# Changes to a minibinder against holo-[acyl-carrier-protein] synthase

The target is holo-[acyl-carrier-protein] synthase from Clostridium, the enzyme that attaches a phosphopantetheine arm to acyl carrier protein. The site lies mostly on β-strands, where hydrophobic side chains sit beside serines and a few charged residues.

Target sequence: MIEGIGLKVFEITEFNKIININKEKFINDIFTSEERKYCEKRNNGSLAVRFAAKIAWMKATGEPDIFNFLDIEIVNDELGKPNIILYGEALLFFNKMKLHESILSLSHSKNIATAFVLLQK

The starting binder has 71 residues and meets the site with helix 3, helix 4 and the loop between them.

Starting sequence: MEEVFFFLVSKETMLKLVRERSKGRPLTKKEILDILFEILLEHIEKYGPPPEEDVEKFKKMLLEVLKEVKK

A model of the two together, with the target as the first chain:
Amino acid sequence: MIEGIGLKVFEITEFNKIININKEKFINDIFTSEERKYCEKRNNGSLAVRFAAKIAWMKATGEPDIFNFLDIEIVNDELGKPNIILYGEALLFFNKMKLHESILSLSHSKNIATAFVLLQK
Amino acid sequence: MEEVFFFLVSKETMLKLVRERSKGRPLTKKEILDILFEILLEHIEKYGPPPEEDVEKFKKMLLEVLKEVKK
């Protein structure tokens, strides 16, 4: 049963503006070392869509402002399928609400990153 | 006749599009969600990112479509 839905659409030029204010601080505050490693040889679209995915997850909870971005990690499996791994307060919330799955869909074009998250019991 | 938001089509139109893309075969929940996401991406490509108000209306419409397609 679906318990929450999050959708974030993000212009990649807006993402680039945000990171250029203080790139090192922004990247370290938002992305785990594993996410940074994965995106290291890829374009900024890969980071933008992961940022959108974290926002979509937080929106799906109905509590968009209480979670640490580092507690929500986007990890690709061996087939390249993205999944969400939760830590800290995000994991505690997920378990408290008796959720069992975060279903993630990601896409980016040249200019737009889109993330869609379903929280399911 | 139907309320259509910048980003959203009517529920009936969404149901029609989902059923057309199924090509008459039964769909899993995941396949329905993939079709709905594809429709969303096409709409964003054509009209650009929606305002947040329309995003919330889309979420409600999505839940209704999922209920009816499973019938």

All structures and shifts in binding here are computed predictions, and none is measured. Each step changes the binder and is compared with the current lead, the best design up to that point.

## Step 1: methionine in place of Leu41, tyrosine in place of Phe58

Predicted affinity is about the same with this pair, so the starting design remains the current lead. Leu41, in helix 3, rests against the target's Ser107 and Thr114, and Phe58, in helix 4, against its Leu7. The variant cannot be placed reliably, leaving its contacts unknown.

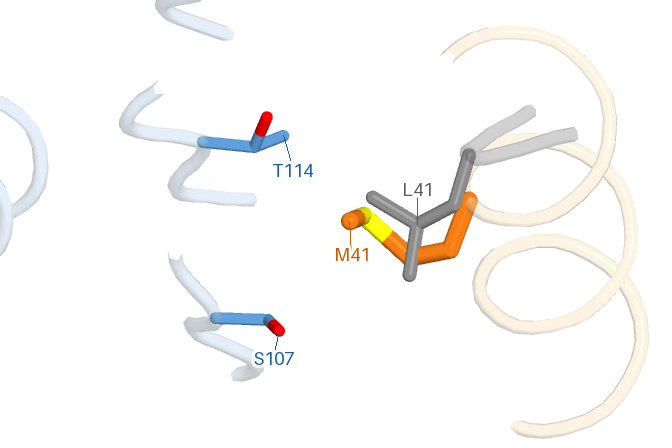
Methionine in place of Leu41 near target Ser107 and Thr114, with the old side chain gray, the new one orange and target residues blue. Dashes in these pictures mark polar contacts in a single prediction; the text counts only contacts that most of the models share.

## Step 2: methionine in place of Leu41

Alone, the methionine also leaves predicted affinity about level, and it is not kept. It resembles leucine in size and greasiness, but the modelled complex is too uncertain to show whether it takes over leucine's contacts.

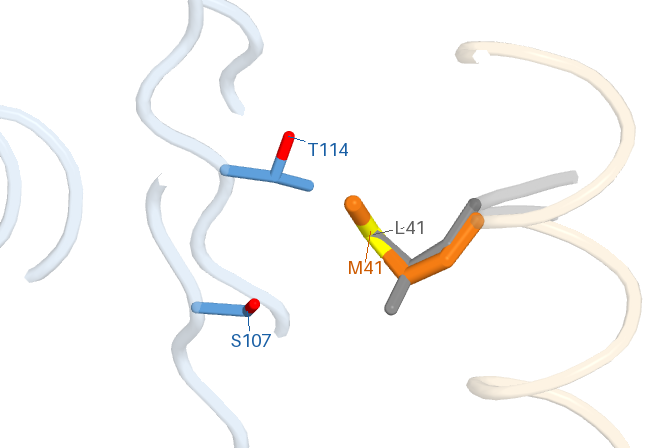
Methionine in place of Leu41, beside target Ser107 and Thr114.

## Step 3: alanine in place of Leu63

This helix 4 change makes little difference to predicted affinity and is set aside. Leu63 lies against the target's Ile2 and Ile5, so shortening it might be expected to cost something. With no dependable structure for the variant, the tolerance goes unexplained.

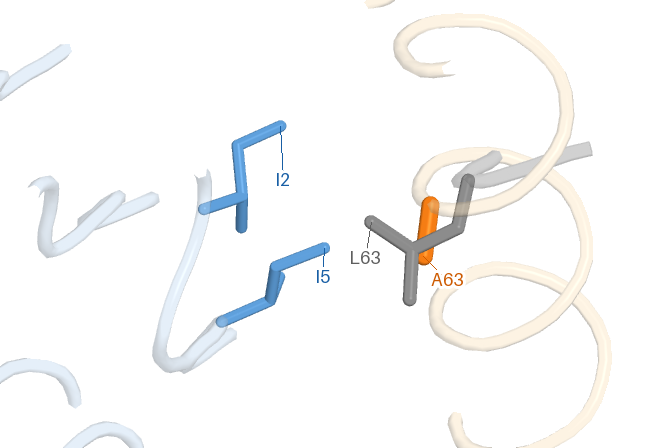
Alanine in place of Leu63, beside target Ile2 and Ile5.

## Step 4: methionine in place of Leu33

Predicted affinity is higher with methionine at this helix 3 position, and the variant becomes the current lead. Leucine reaches only the target's Leu118, whereas methionine also meets Ile103, Leu104, Ser105, Phe116 and Val117. Its longer, unbranched chain probably spreads better across this largely hydrophobic patch.

Elsewhere, binder Glu52 and Glu56 gain salt bridges to target Lys8 and Lys59 respectively, while binder Leu62 loses touch with target Ile5.

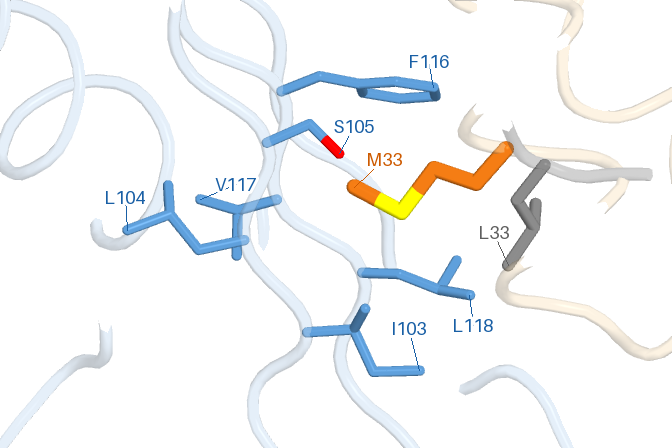
Methionine in place of Leu33, with target Ile103, Leu104, Ser105, Phe116, Val117 and Leu118.

## Step 5: tyrosine in place of Lys59

Tyrosine gives much lower predicted affinity and is dropped. The binder's Lys59, in helix 4, leans on the target's Ile5. A stiff, broad ring may not fit where a flexible chain does, though no reliable structure confirms a clash.

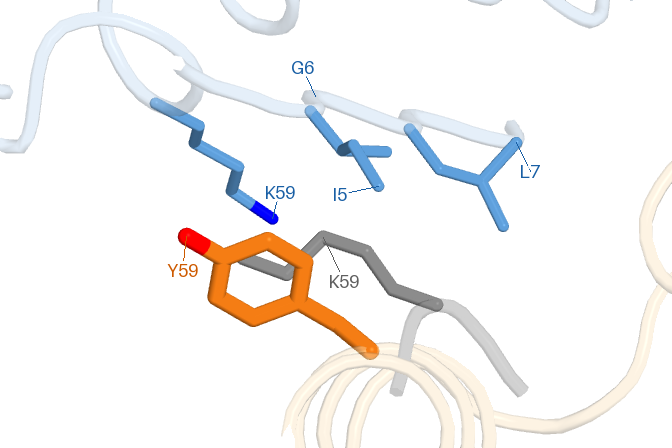
Tyrosine in place of binder Lys59, with the target's Ile5, Gly6, Leu7 and its own Lys59.

## Step 6: glutamine in place of Asp34, lysine in place of Val55

Together these changes lower predicted affinity, and the current lead stands. Asp34, in helix 3, hydrogen-bonds to target Ser105, and Val55, in helix 4, sits against target Leu7. A disturbed bond or a charge beside a hydrophobic residue could be responsible, but the variant's placement is uncertain and neither change is isolated.

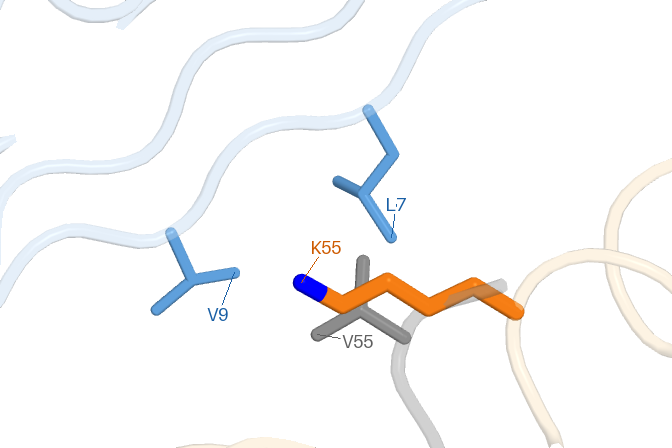
Lysine in place of Val55, near target Leu7 and Val9.

## Step 7: leucine in place of Lys30, isoleucine in place of Leu62

Predicted affinity is lower, so neither change is kept. Lys30, in helix 3, lies along target Ile103 and hydrogen-bonds to the target's Ser105 and Leu104 backbone. Leu62, in helix 4, touches target Phe116. A leucine side chain cannot make those bonds, and isoleucine branches differently, so either change could matter; the variant has no trustworthy structure to decide from.

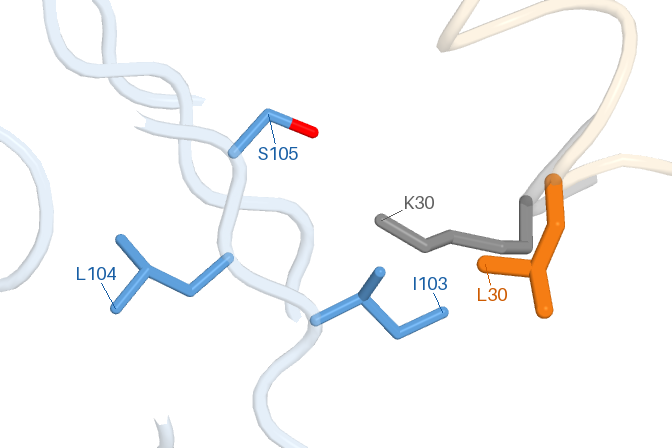
Leucine in place of Lys30, near target Ile103, Leu104 and Ser105.

## Step 8: isoleucine in place of Pro50

This loop change lowers predicted affinity and is discarded. Pro50 rests on the target's Val9. Isoleucine is also hydrophobic, so the loss may reflect proline's role in shaping the loop, although the new arrangement is unresolved.

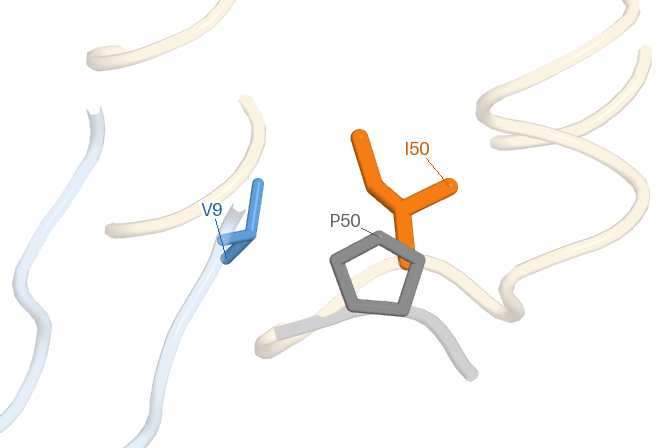
Isoleucine in place of Pro50, beside target Val9.

## Step 9: valine in place of Phe37, asparagine in place of Lys60

The pair brings higher predicted affinity, and both changes enter the current lead. In helix 3, valine keeps phenylalanine's contacts with target Ser105, Ser107, Thr114 and Phe116, giving up Leu106. Position 60, in helix 4, has no lasting target contact before or after.

Binder Asp34 gains a backbone hydrogen bond with target Ser105, and binder Leu41 trades target Thr114 for His108 and Ser109. Binder Lys29 and Met33 lose target Ile2 and Leu104 respectively. The smaller valine may let helix 3 settle differently, but the gain belongs to the pair.

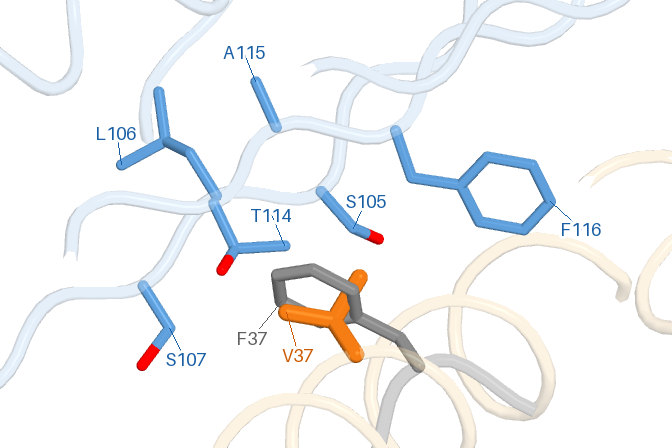
Valine in place of Phe37, with target Ser105, Leu106, Ser107, Thr114, Ala115 and Phe116.

## Step 10: serine in place of Glu45

Predicted affinity hardly moves, and the glutamate stays. From helix 3, Glu45 hydrogen-bonds to target Ser109, which the shorter serine only grazes. The backbone bond between binder Asp34 and target Ser105 also goes, suggesting that neither bond contributes much here.

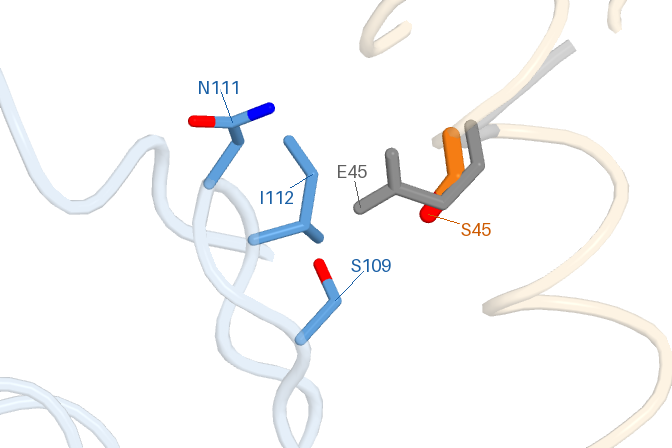
Serine in place of Glu45, near target Ser109, Asn111 and Ile112.

## Step 11: alanine in place of Leu66

With alanine here, predicted affinity is lower, so the leucine is retained. Leu66, late in helix 4, meets the target's Leu118, while alanine makes no consistent contact. Lost hydrophobic coverage is the likely cost.

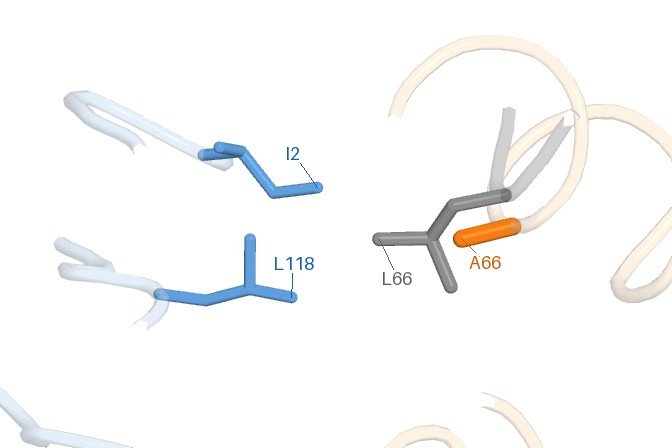
Alanine in place of Leu66, near target Ile2 and Leu118.

## Step 12: methionine in place of Leu41

Predicted affinity is now higher with this methionine, which joins the current lead. Both side chains touch target Ser107, His108 and Ile112, but methionine reaches Thr114 instead of Ser109. Binder Lys29 gains target Leu118, while target Ser105 loses its contact with binder Val37 and its backbone bond with binder Asp34.

The same change is neutral in step 2, so its surroundings matter. Possibly Val37, one helical turn away, leaves room that Phe37 does not.

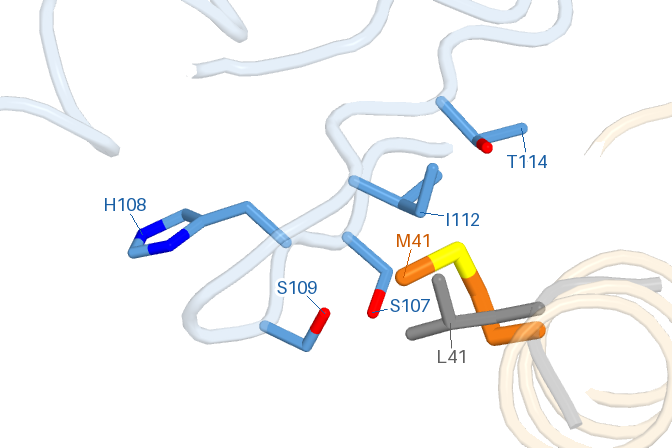
Methionine in place of Leu41, with target Ser107, His108, Ser109, Ile112 and Thr114.

## Step 13: tryptophan in place of Met41, methionine in place of Leu63

Much lower predicted affinity rules this pair out. Met41 lies among target Ser107, His108, Ile112 and Thr114, and Leu63 against target Ile2 and Ile5. Tryptophan may be too bulky between helix and strands, but the variant cannot be positioned with confidence, and Met63 may share the blame.

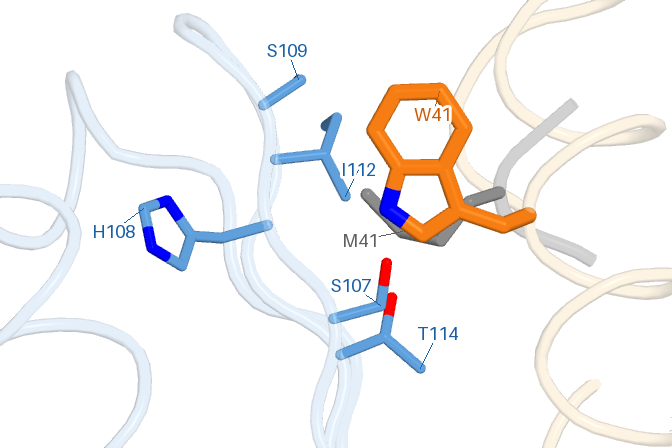
Tryptophan in place of Met41, with target Ser107, His108, Ser109, Ile112 and Thr114.

## Step 14: glutamine in place of Val55, alanine in place of Lys59

These helix 4 changes give higher predicted affinity and are both carried forward. Valine touches target Leu7 and Val9; glutamine keeps Val9 and hydrogen-bonds to its backbone. Alanine keeps lysine's contact with target Ile5 but not Gly6 or Leu7.

Binder Pro50 and Phe58 gain target Val9 and Leu7 respectively. Binder Lys29 leaves target Leu118, and binder Glu56 loses its salt bridge to target Lys59. An amide suits exposed strand backbone, and alanine may allow a closer approach, but their contributions cannot be separated.

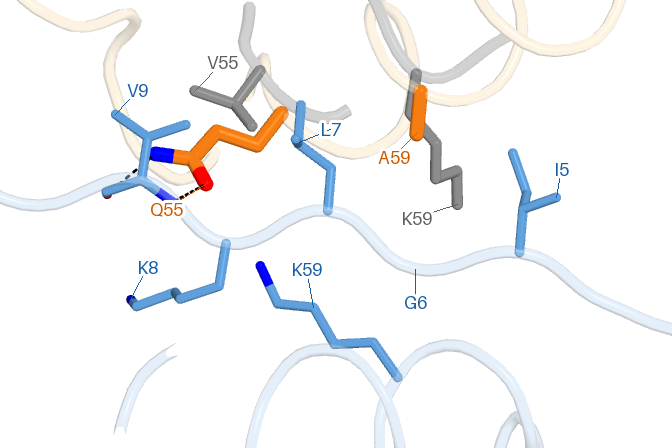
Glutamine in place of Val55 and alanine in place of binder Lys59, with target Ile5 through Val9 and Lys59.

## Step 15: aspartate in place of Glu56

Predicted affinity is essentially unchanged, and the current lead holds. In helix 4, Glu56 has no stable partner on the target, whereas aspartate forms a salt bridge with target Lys59. Competition from water may cancel the benefit.

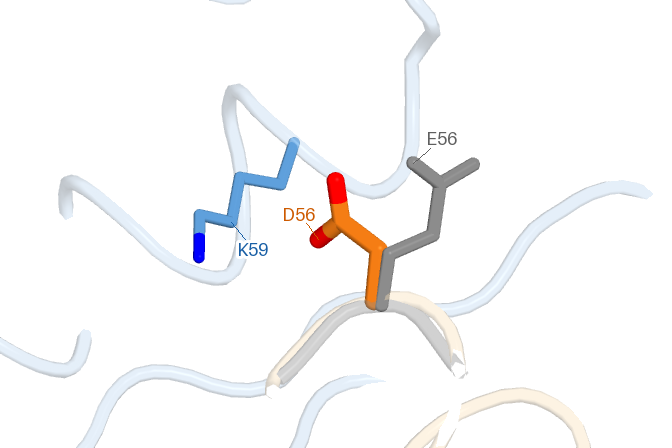
Aspartate in place of Glu56, near target Lys59.

## Step 16: glutamine in place of Glu31

Removing this charge leaves predicted affinity about where it is, and the change is not adopted. Neither side chain at this helix 3 position engages the target steadily, which fits the result.

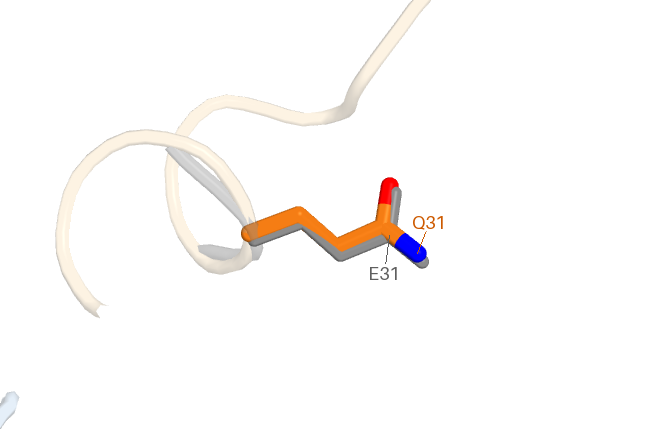
Glutamine in place of Glu31, with no target residue near enough to draw.

## Step 17: arginine in place of Lys30

Arginine roughly matches lysine in predicted affinity, so Lys30 stays. It preserves the contact with target Ile103 and the bond to the Leu104 backbone, and adds a bond to the backbone of target Pro82. Binder Lys29 meanwhile loses target Ile2. Either long, positive hydrogen-bond donor seems to serve.

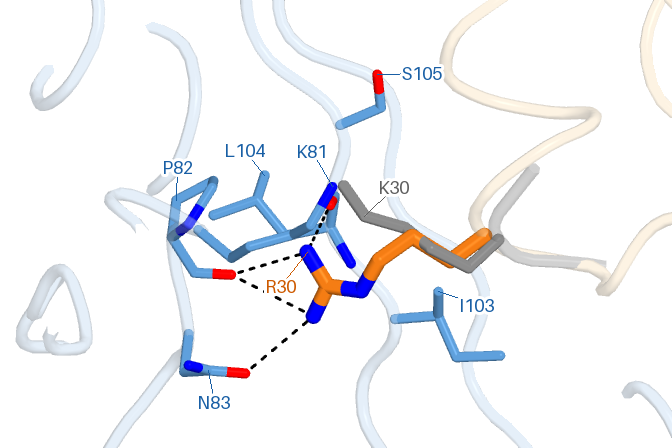
Arginine in place of Lys30, with target Lys81 through Asn83 and Ile103 through Ser105.

## Step 18: leucine in place of Met61, isoleucine in place of Leu66

No clear shift in predicted affinity follows, and both helix 4 changes are left behind. Position 61 has no persistent target contact either way. Leu66 now only brushes target Ile2 and Leu118, while isoleucine sits against Phe116 and Leu118, apparently an equivalent hydrophobic fit.

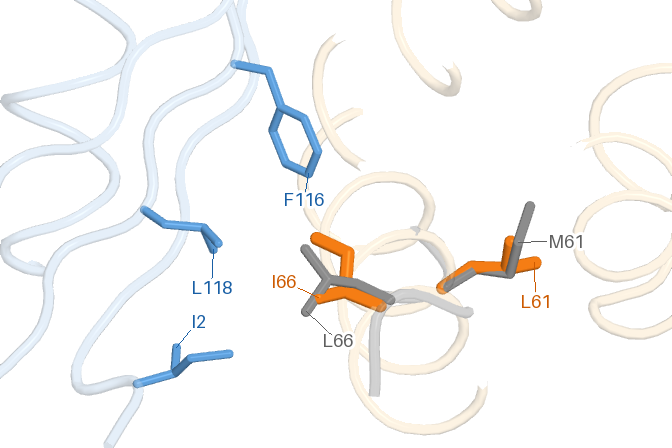
Isoleucine in place of Leu66 and leucine in place of Met61, with target Ile2, Phe116 and Leu118.

## Step 19: histidine in place of Glu52

Predicted affinity stays about even, and Glu52 is retained. Its salt bridges from helix 4 to target Lys8 and Lys59 give way to histidine's hydrogen bonds with target Lys8 and Glu14. One set of polar contacts appears to substitute for the other.

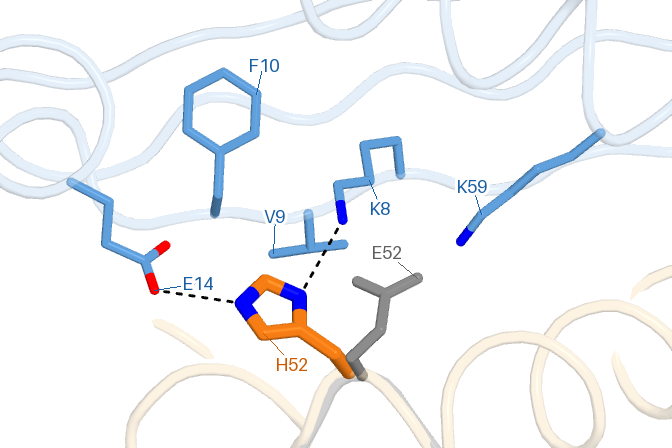
Histidine in place of Glu52, with target Lys8, Val9, Phe10, Glu14 and Lys59.

## The final design

The best design is the lead from step 14, with much higher predicted affinity than the start. Its changed residues are Met33, Val37, Met41, Gln55, Ala59 and Asn60, and its interface is modelled with confidence.

Final sequence: MEEVFFFLVSKETMLKLVRERSKGRPLTKKEIMDILVEILMEHIEKYGPPPEEDQEKFANMLLEVLKEVKK

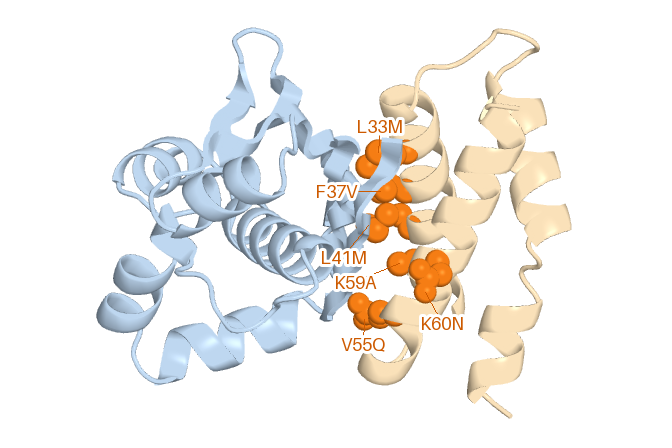
The final complex, with the target pale blue, the binder pale orange and side chains that differ from the start as orange spheres.

## What this target wants from a binder

Along helix 3, the predictions favor flexible, medium-sized hydrophobic side chains. Binder Met33 covers the target patch around Ile103, Phe116 and Leu118. Binder Met41 covers target Ser107, Ile112 and Thr114, and helps in a design that already has the small Val37. Position 30 accepts lysine or arginine, each bonding to the target's backbone.

In the loop and helix 4, they favor Pro50 against target Val9, and Gln55, bonded to that valine's backbone, together with the small Ala59. Binder Phe58, Leu62 and Leu63 cover target Leu7, Phe116, Ile2 and Ile5, and position 66 does better with a leucine-sized side chain than with alanine.

The predictions argue most strongly against tyrosine at binder position 59 and against Trp41 paired with Met63. They also disfavor isoleucine at position 50, Gln34 with Lys55, and Leu30 with Ile62. The polar changes tried at binder positions 31, 45, 52 and 56 leave predicted affinity about the same, even when they add a salt bridge.